Editing a minibinder against the chaperone Skp

The target is the outer membrane chaperone Skp (OmpH) from Leadbetterella byssophila.

Target sequence: MEAMKYLSLGFLLMLSIGAFAQQGPGRASVNASRTAATQDRITQIKIAKLTADMKLTKVQAQKFWPIYDAFDLQRREIRREIRSLSRNFSEDDDAFKKQERIQDLKQKELDLTKRYKADFLKVISEQQYGIMLVSEERFNQTLLETLKERNKD

Starting binder: MRLLEFYYEAHEDGSQTLELLFEDSDGNVFTRRFRAPGDDSPESKEKRENMFRLLLFLALNLDNPDFKFDFDFDDLEEIE

Modelled complex:
């Protein structure tokens, strides 16, 4: 199965090669050198950590990761729009209308999550789904902590 | 010493291995290998968490021109 086509040219240049290289069976390994982009290395580690934490079989991983990639892409697009609305506030803006749009986007994110939960559960168990949520949160927390330590001088 | 690349793998039995390829100041290239066991003991879980933290550190810093690899490996089991 081919990777989904879904990115702008600029965004694709940052991500496409890494995603393609990571479609092998298992997806619980990382091979990184100084020439690989930092985002690609982080993505490989996320895939490997979640695969290991969830104890995905090779068959499960092959079916799971395309679904996860599609879900995460759409979720990131929604979250990016929310962040843009939150940062671009000005005195001329109607704050009430902006907040209404943010609420609509948050509802869209909830609806997206519900739809994809059903798709995930066709491939993984309820226990594995719960582990996915916890592992994803822990990954994000650890990444933020590591970034703060790198910038702390 | 300079880290050139790394390779990580989580195995089906739950164990994890990490290989680091180094170049020393004399230009010699060598490998160091580490393992975290896959069982559910608190010690093994700690080793796997330490390996995850190391992986993120390496991912964020490998292409940094000011990067100095100065990690304390005492929390990881080195293997041959």
């Amino acid at each position: 199965m081919e990777a989904m086509k879904y990115l702008s040219l600029g965004f694709l240049l940052m991500l496409s090669i890494g995603a393609f290289a990571q479609q092998g069976p298992g997806r619980a390994s990382v091979n990184a050198s100084r020439t690989a982009a930092t985002q690609d290395r982080i993505t490989q580690i996320k895939i490997a950590k979640l695969t290991a934490d969830m104890k995905l079989t090779k068959v499960q991983a092959q079916k799971f990761w395309p679904i996860y990639d599609a879900f995460d892409l759409q979720r990131r697009e929604i979250r990016r729009e929310i962040r843009s609305l939150s940062r671009n506030f000005s005195e001329d803006d109607d704050a009430f209308k902006k907040q209404e749009r943010i609420q609509d986007l948050k509802q869209k994110e909830l609806d997206l999550t519900k739809r994809y939960k059903a798709d995930f559960l066709k491939v993984i168990s309820e226990q594995q789904y719960g582990i996915m949520l916890v592992s994803e949160e822990r990954f994000n927390q650890t990444l933020l902590e590591t970034l703060k330590e790198r910038n702390k001088d | 010493m300079r880290l050139l690349e790394f390779y990580y793998e989580a195995h089906e039995d739950g164990s994890q291995t990490l290989e680091l390829l180094f170049e020393d100041s004399d230009g010699n290239v060598f490998t160091r290998r580490f393992r975290a066991p896959g069982d559910d003991s608190p010690e093994s879980k700690e080793k796997r968490e330490n390996m995850f933290r190391l992986l993120l550190f390496l991912a964020l810093n490998l292409d940094n021109p000011d990067f100095k690899f100065d990690f304390d490996f005492d929390d990881l089991e080195e293997i041959e």

Every structure and outcome here is a computed prediction, untested by experiment.

The starting binder is our baseline, and the first design makes the edits Glu5Asp and Phe52Leu. Glu5 rests on target Ser33, while Phe52, in the binder's helix, lies against target Ile45, Lys49, Phe139 and Thr142. If built, would this design be expected to outbind the baseline?

Result: Probably not; it would fall far short. No reliable pose emerges. Leucine may fill the ring's place poorly, but the two edits cannot be separated.

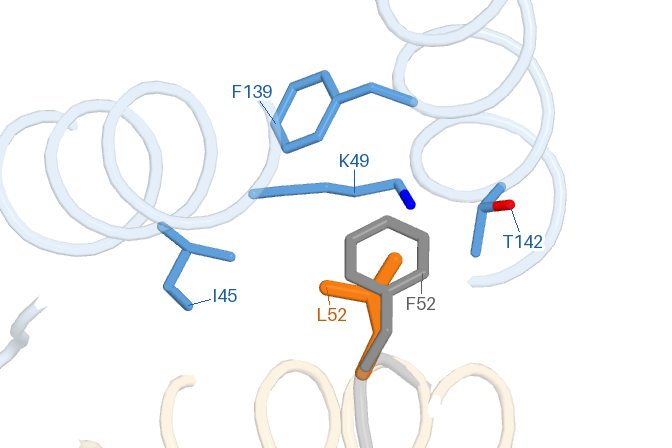
Phe52Leu overlaid on the earlier pose by target Ile45, Lys49, Phe139 and Thr142, with the old side chain gray, the new orange and target residues blue. In every panel, a dashed line is a polar contact in that particular model; only those that persist from model to model count as bonds in the text.

Now take Arg2Tyr, Gln16Lys, Phe52Tyr and Leu55Ala. Arg2 sits near the like charge of target Arg34, Gln16 grazes target Ala52, and Phe52 and Leu55 share target Ile45. How would you summarise the predicted effect?

Result: Greatly reduced binding. The binder finds no dependable placement, leaving no contacts to explain the loss.

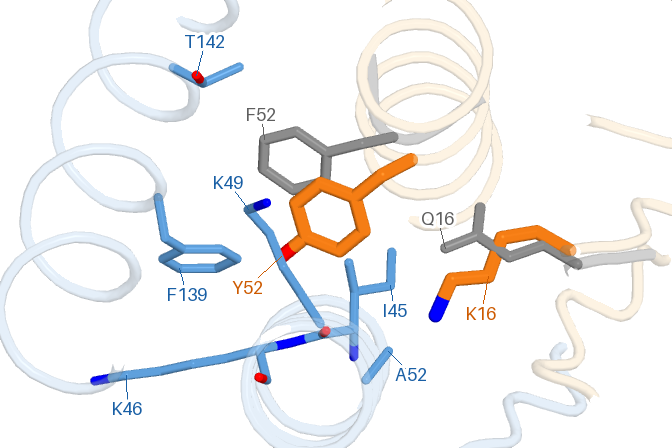
Phe52Tyr and Gln16Lys overlaid on the earlier pose, near target Ile45, Lys49, Ala52 and Phe139.

Consider Tyr7Arg with Leu60Phe. Tyr7, on the first strand, touches target Ser29 and Asn31. Leu60, in the helix, meets target Ile42, Leu143, Thr146 and Leu147. Is the pair predicted to be affinity-enhancing, affinity-reducing or affinity-neutral?

Result: Roughly affinity-neutral, so the baseline stays. Arg7 keeps target Asn31. Phe60 keeps the leucine's packing partners and reaches target Thr38, but lacks its backbone hydrogen bond to target Arg150. This greasy patch seems to have room for a ring.

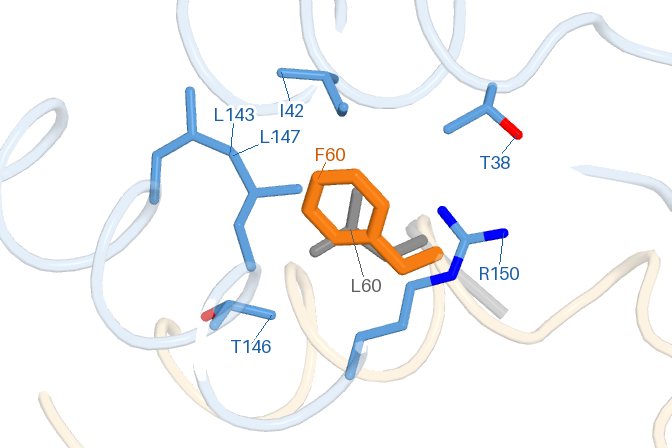
Leu60Phe among target Thr38, Ile42, Leu143, Thr146, Leu147 and Arg150.

Next come Leu3Phe, Glu5Leu, Phe52Leu and Leu56Phe. Leu3 skims target Arg34 and Glu5 touches target Ser33, while Phe52 and Leu56 both cover target Ile45, Phe139 and Thr142. Does this design lose predicted affinity?

Result: Yes, affinity is lost. The pose shifts, with Phe3 on target Ala32 and Leu5 on target Asn31. Neither Leu52 nor Phe56 reaches target Ile45, and binder Phe6 loses its backbone hydrogen bond to target Ala32. Moving the ring along the helix apparently fails to preserve the fit.

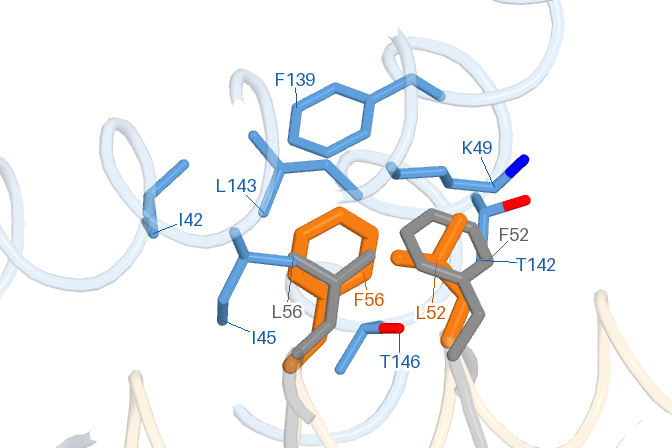
Leu56Phe and Phe52Leu beside target Ile45, Phe139, Thr142 and Leu143.

Try His11Phe with Leu55Ala. His11, on the first strand, has no lasting target contact, and Leu55 leans on target Ile45. A quick check on the prediction: gain, loss or wash?

Result: A large gain, and this becomes the baseline. Phe11 makes no steady contact, and Ala55 still touches target Ile45. The pose shifts so that binder Glu5 forms a salt bridge with target Arg41, and binder Phe6 settles on target Arg41 and Ile45. The smaller alanine may make room for this arrangement, though Phe11 could contribute indirectly.

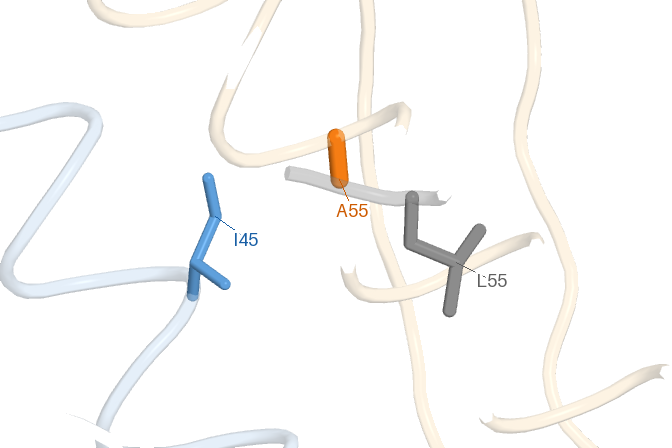
Leu55Ala beside target Ile45.

The next design combines Phe6His, Glu49Tyr, Asn61Asp and Leu62Ser. Phe6 covers target Arg41 and Ile45, Glu49 pairs with target Arg138, Asn61 touches target Arg150, and Leu62 lies along target Arg41. Would we expect it to beat the baseline?

Result: Probably not; it would trail badly. Asp61 gains a salt bridge to target Arg150 and Ser62 a hydrogen bond to target Arg41, but His6 loses target Ile45 and Tyr49 cannot keep the old salt bridge. The new polar links seem not to repay those losses.

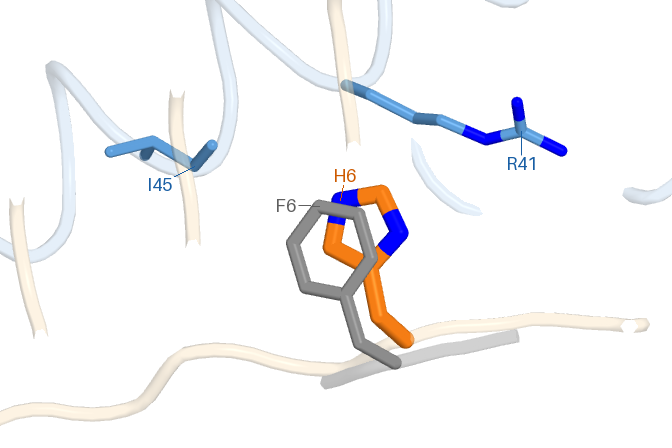
Phe6His near target Arg41 and Ile45.

Take Gln16Met and Ala55Leu. Gln16, on the second strand, brushes target Lys49 and Ala52, and Ala55 touches target Ile45. What is the predicted consequence for binding?

Result: Sharply reduced binding. Met16 holds no contact. Leu55 touches target Ile45, but binder Phe6 no longer does. This supports the idea that bulk at 55 crowds out Phe6, although the methionine may share responsibility.

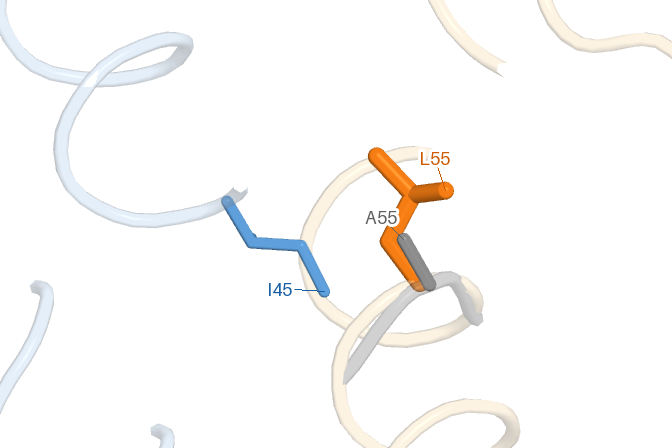
Ala55Leu next to target Ile45.

Now consider Lys45Ile and Leu62Ile. The binder's Lys45, in its helix, has no steady target partner, and Leu62, in the following loop, rests on target Arg41. Which category of predicted affinity fits: enhancing, reducing or neutral?

Result: Affinity-enhancing, and both edits are carried forward. The new isoleucine at 45 also stays clear of the target, and Ile62 keeps target Arg41. The contacts do not explain the gain.

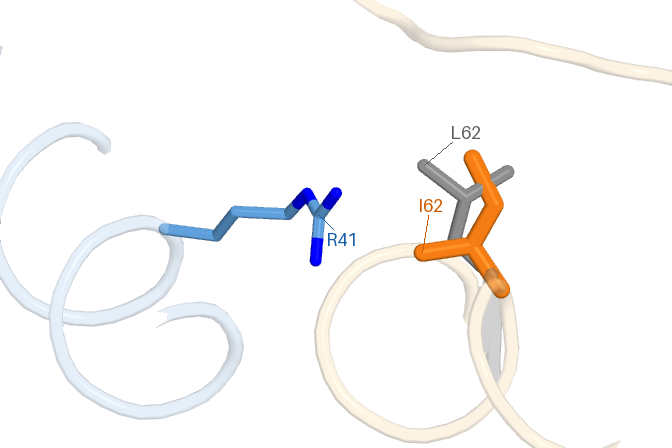
Leu62Ile against target Arg41.

Next are Phe52Tyr and Leu60Asp. Phe52 contacts target Ile45, Lys49, Phe139 and Thr142, and Leu60 nestles among target Ile42, Leu143, Thr146 and Leu147. Is predicted affinity lost?

Result: Yes, heavily. Tyr52 keeps its neighbours except target Thr142, while Asp60 abandons its patch and only grazes target Thr38. A charged carboxylate is costly to bury among hydrocarbon side chains, making Asp60 the likelier cause, though tyrosine may add to it.

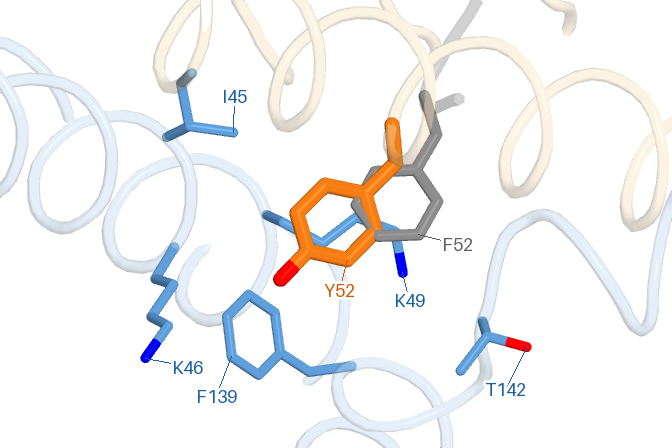
Phe52Tyr among target Ile45, Lys49, Phe139 and Thr142.

Try Tyr7Ala with Glu80Gln, at the binder's very end. Neither old residue steadily touches the target in the baseline. Do you expect the prediction to show gain, loss or wash?

Result: A wash, and neither edit is kept. The replacements make no lasting contact either, so these side chains probably matter little here.

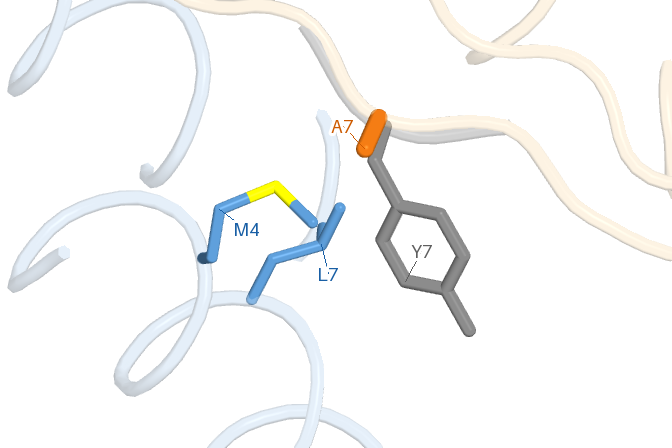
Tyr7Ala with target Met4 and Leu7.

Now come Glu5Gln, Tyr8Ser, Arg33Leu and Phe52Leu. Glu5 pairs with target Arg41, Tyr8 lies on target Ile45 and Ala48, Arg33 has no steady partner, and Phe52 spans target Ile45, Lys49, Phe139 and Thr142. Would this design be predicted to bind better than the baseline?

Result: Probably not; it would fall well short. The pose shifts, Leu33 meets target Arg87, and the other edited positions lose their hold. Removing a charge and two rings together plausibly takes away too much anchoring.

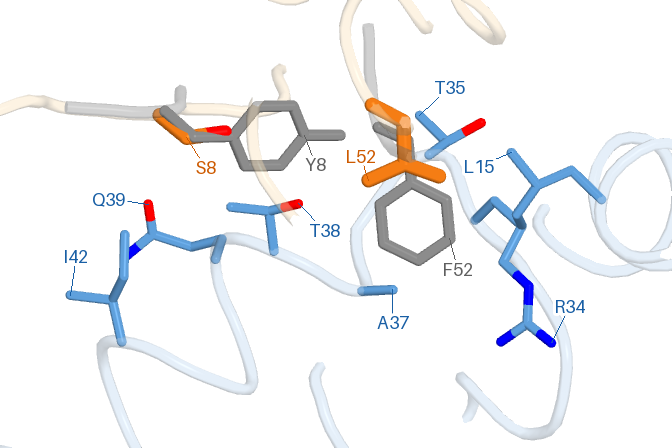
Phe52Leu and Tyr8Ser, with the old binder overlaid on the new pose, near target Arg34, Thr35, Thr38 and Ile42.

Consider Phe52Trp and Asn61Gln. Phe52 sits on that same patch around target Ile45, and Asn61 touches target Arg150. How would you sum up the predicted binding?

Result: Reduced binding. Gln61 keeps target Arg150, but Trp52 and binder Leu56 both lose target Ile45. The larger ring may fit poorly and disturb its neighbour.

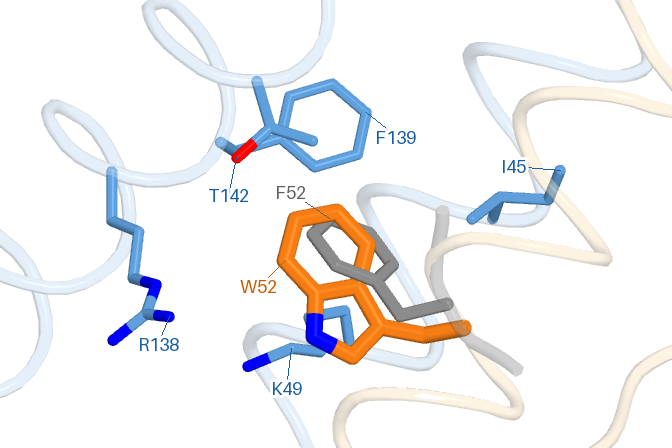
Phe52Trp near target Ile45, Lys49, Phe139 and Thr142.

Take Leu18Tyr and Ala59Leu. Leu18, on the second strand, makes no regular target contact, while Ala59, in the helix, sits against target Arg41. Is their predicted effect on affinity enhancing, reducing or neutral?

Result: Strongly affinity-reducing, with no trustworthy pose. Leucine may be too large beside target Arg41, or tyrosine may upset the binder's own fold.

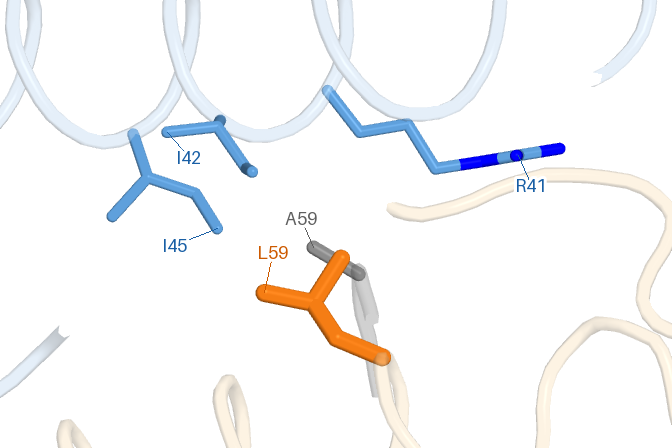
Ala59Leu overlaid on the earlier pose, by target Arg41, Ile42 and Ile45.

Now pair Tyr7Ala with Phe57Thr. Tyr7 has no steady partner, and Phe57, in the helix, touches target Thr146. Does predicted affinity drop?

Result: No, it is about preserved, and the baseline stands. Ala7 meets target Phe11, while Thr57 only skims target Thr146. The ring at 57 seems dispensable, unless the two changes offset each other.

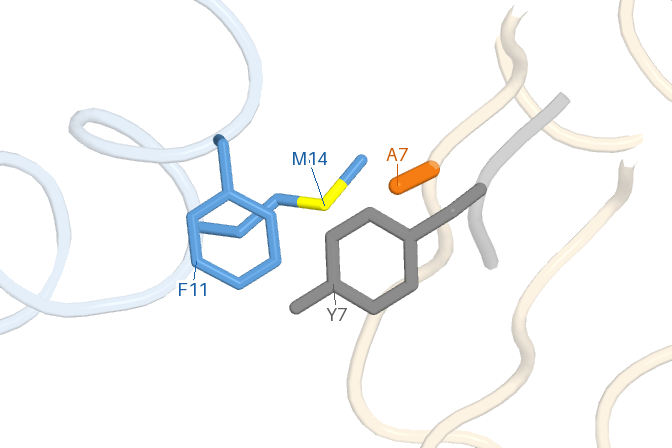
Tyr7Ala near target Phe11 and Met14.

Next take Tyr7Ala, Tyr8Asn, Gln16Ile and Glu46Arg. Tyr8 lies on target Ile45 and Ala48, Gln16 brushes target Lys49, and Tyr7 and Glu46 lack steady partners. Predicted gain, loss or wash?

Result: A gain, and all four edits join the baseline. The new side chains touch the target lightly at most. Binder Ala10 now reaches target Thr51 and Ala52, and binder Glu12 reaches target Thr57, while Phe52 gives up target Phe139 and Thr142. Trimming the tyrosines may let the strand settle closer, but no single edit can be credited.

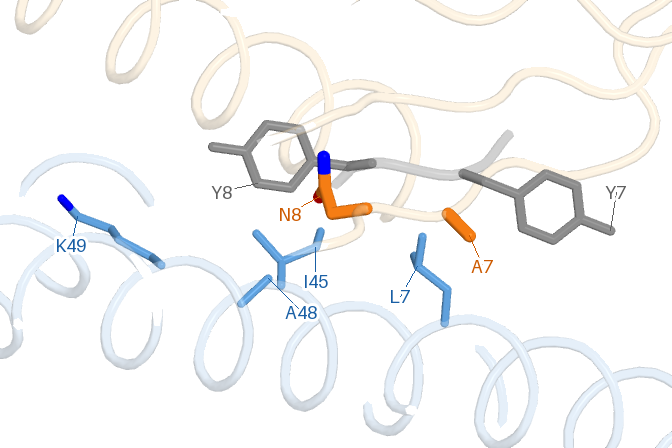
Tyr8Asn and Tyr7Ala near target Leu7, Ile45, Ala48 and Lys49.

Consider Ala10Gln, Phe52Glu, Arg53Ser and Asp63Val. Ala10 fits against target Ala48, Thr51 and Ala52, and Phe52 against target Ile45, Ala48 and Lys49. Arg53 and Asp63 form salt bridges with target Glu145 and Arg41 respectively. Would we expect this design to outbind the baseline?

Result: Probably not; it would lag far behind. The binder adopts a different pose, with Gln10 at target Asn31 and Ala32, Glu52 hydrogen-bonded to target Thr35, Val63 on target Ile45 and Ser53 out of contact. Losing both hydrophobic packing and charge pairing probably undoes the earlier fit.

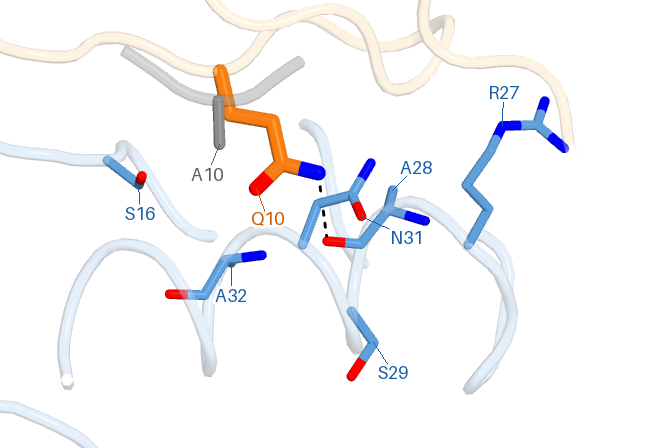
Ala10Gln, with the old binder overlaid on the new pose, near target Ser29, Asn31 and Ala32.

The best design overall carries Tyr7Ala, Tyr8Asn, His11Phe, Gln16Ile, Lys45Ile, Glu46Arg, Leu55Ala and Leu62Ile. It is predicted to bind far better than the start, with a confidently modelled interface.

Final binder: MRLLEFANEAFEDGSITLELLFEDSDGNVFTRRFRAPGDDSPESIRKRENMFRLALFLALNIDNPDFKFDFDFDDLEEIE

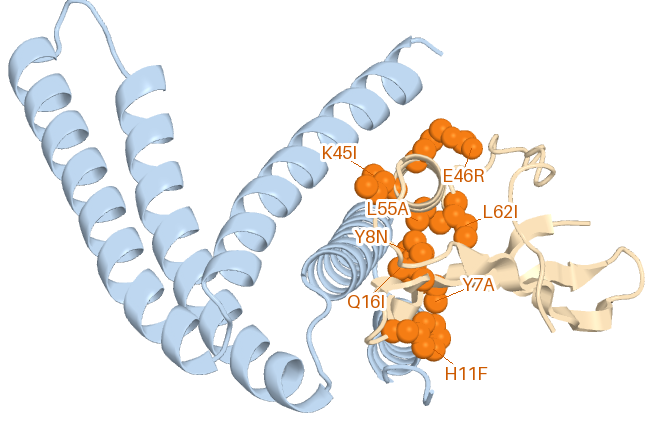
The final complex, with the target pale blue, the binder pale orange and the side chains that differ from the start as orange spheres.

What, then, does this target want? The predictions favor hydrophobic side chains against its helices: binder Phe6 and Phe52 on target Ile45, Leu56 among target Ile42, Ile45, Phe139 and Leu143, and Leu60 by target Thr146 and Leu147. Phenylalanine also seemed tolerated at 60 in an earlier pose. They favor alanine at the close approaches, binder positions 10, 55 and 59. Around this core, binder Glu5 and Asp63 pair with target Arg41, which Ile62 also touches, while binder Asp40, Glu49 and Arg53 pair with target Lys55, Lys49 and Glu145 respectively.

The predictions disfavor enlarging those alanines, putting polar or charged groups in place of Phe6 or Leu60, and replacing Phe52, since every design that changed it fared worse. Because the edits always came in groups, each of these preferences is an inference.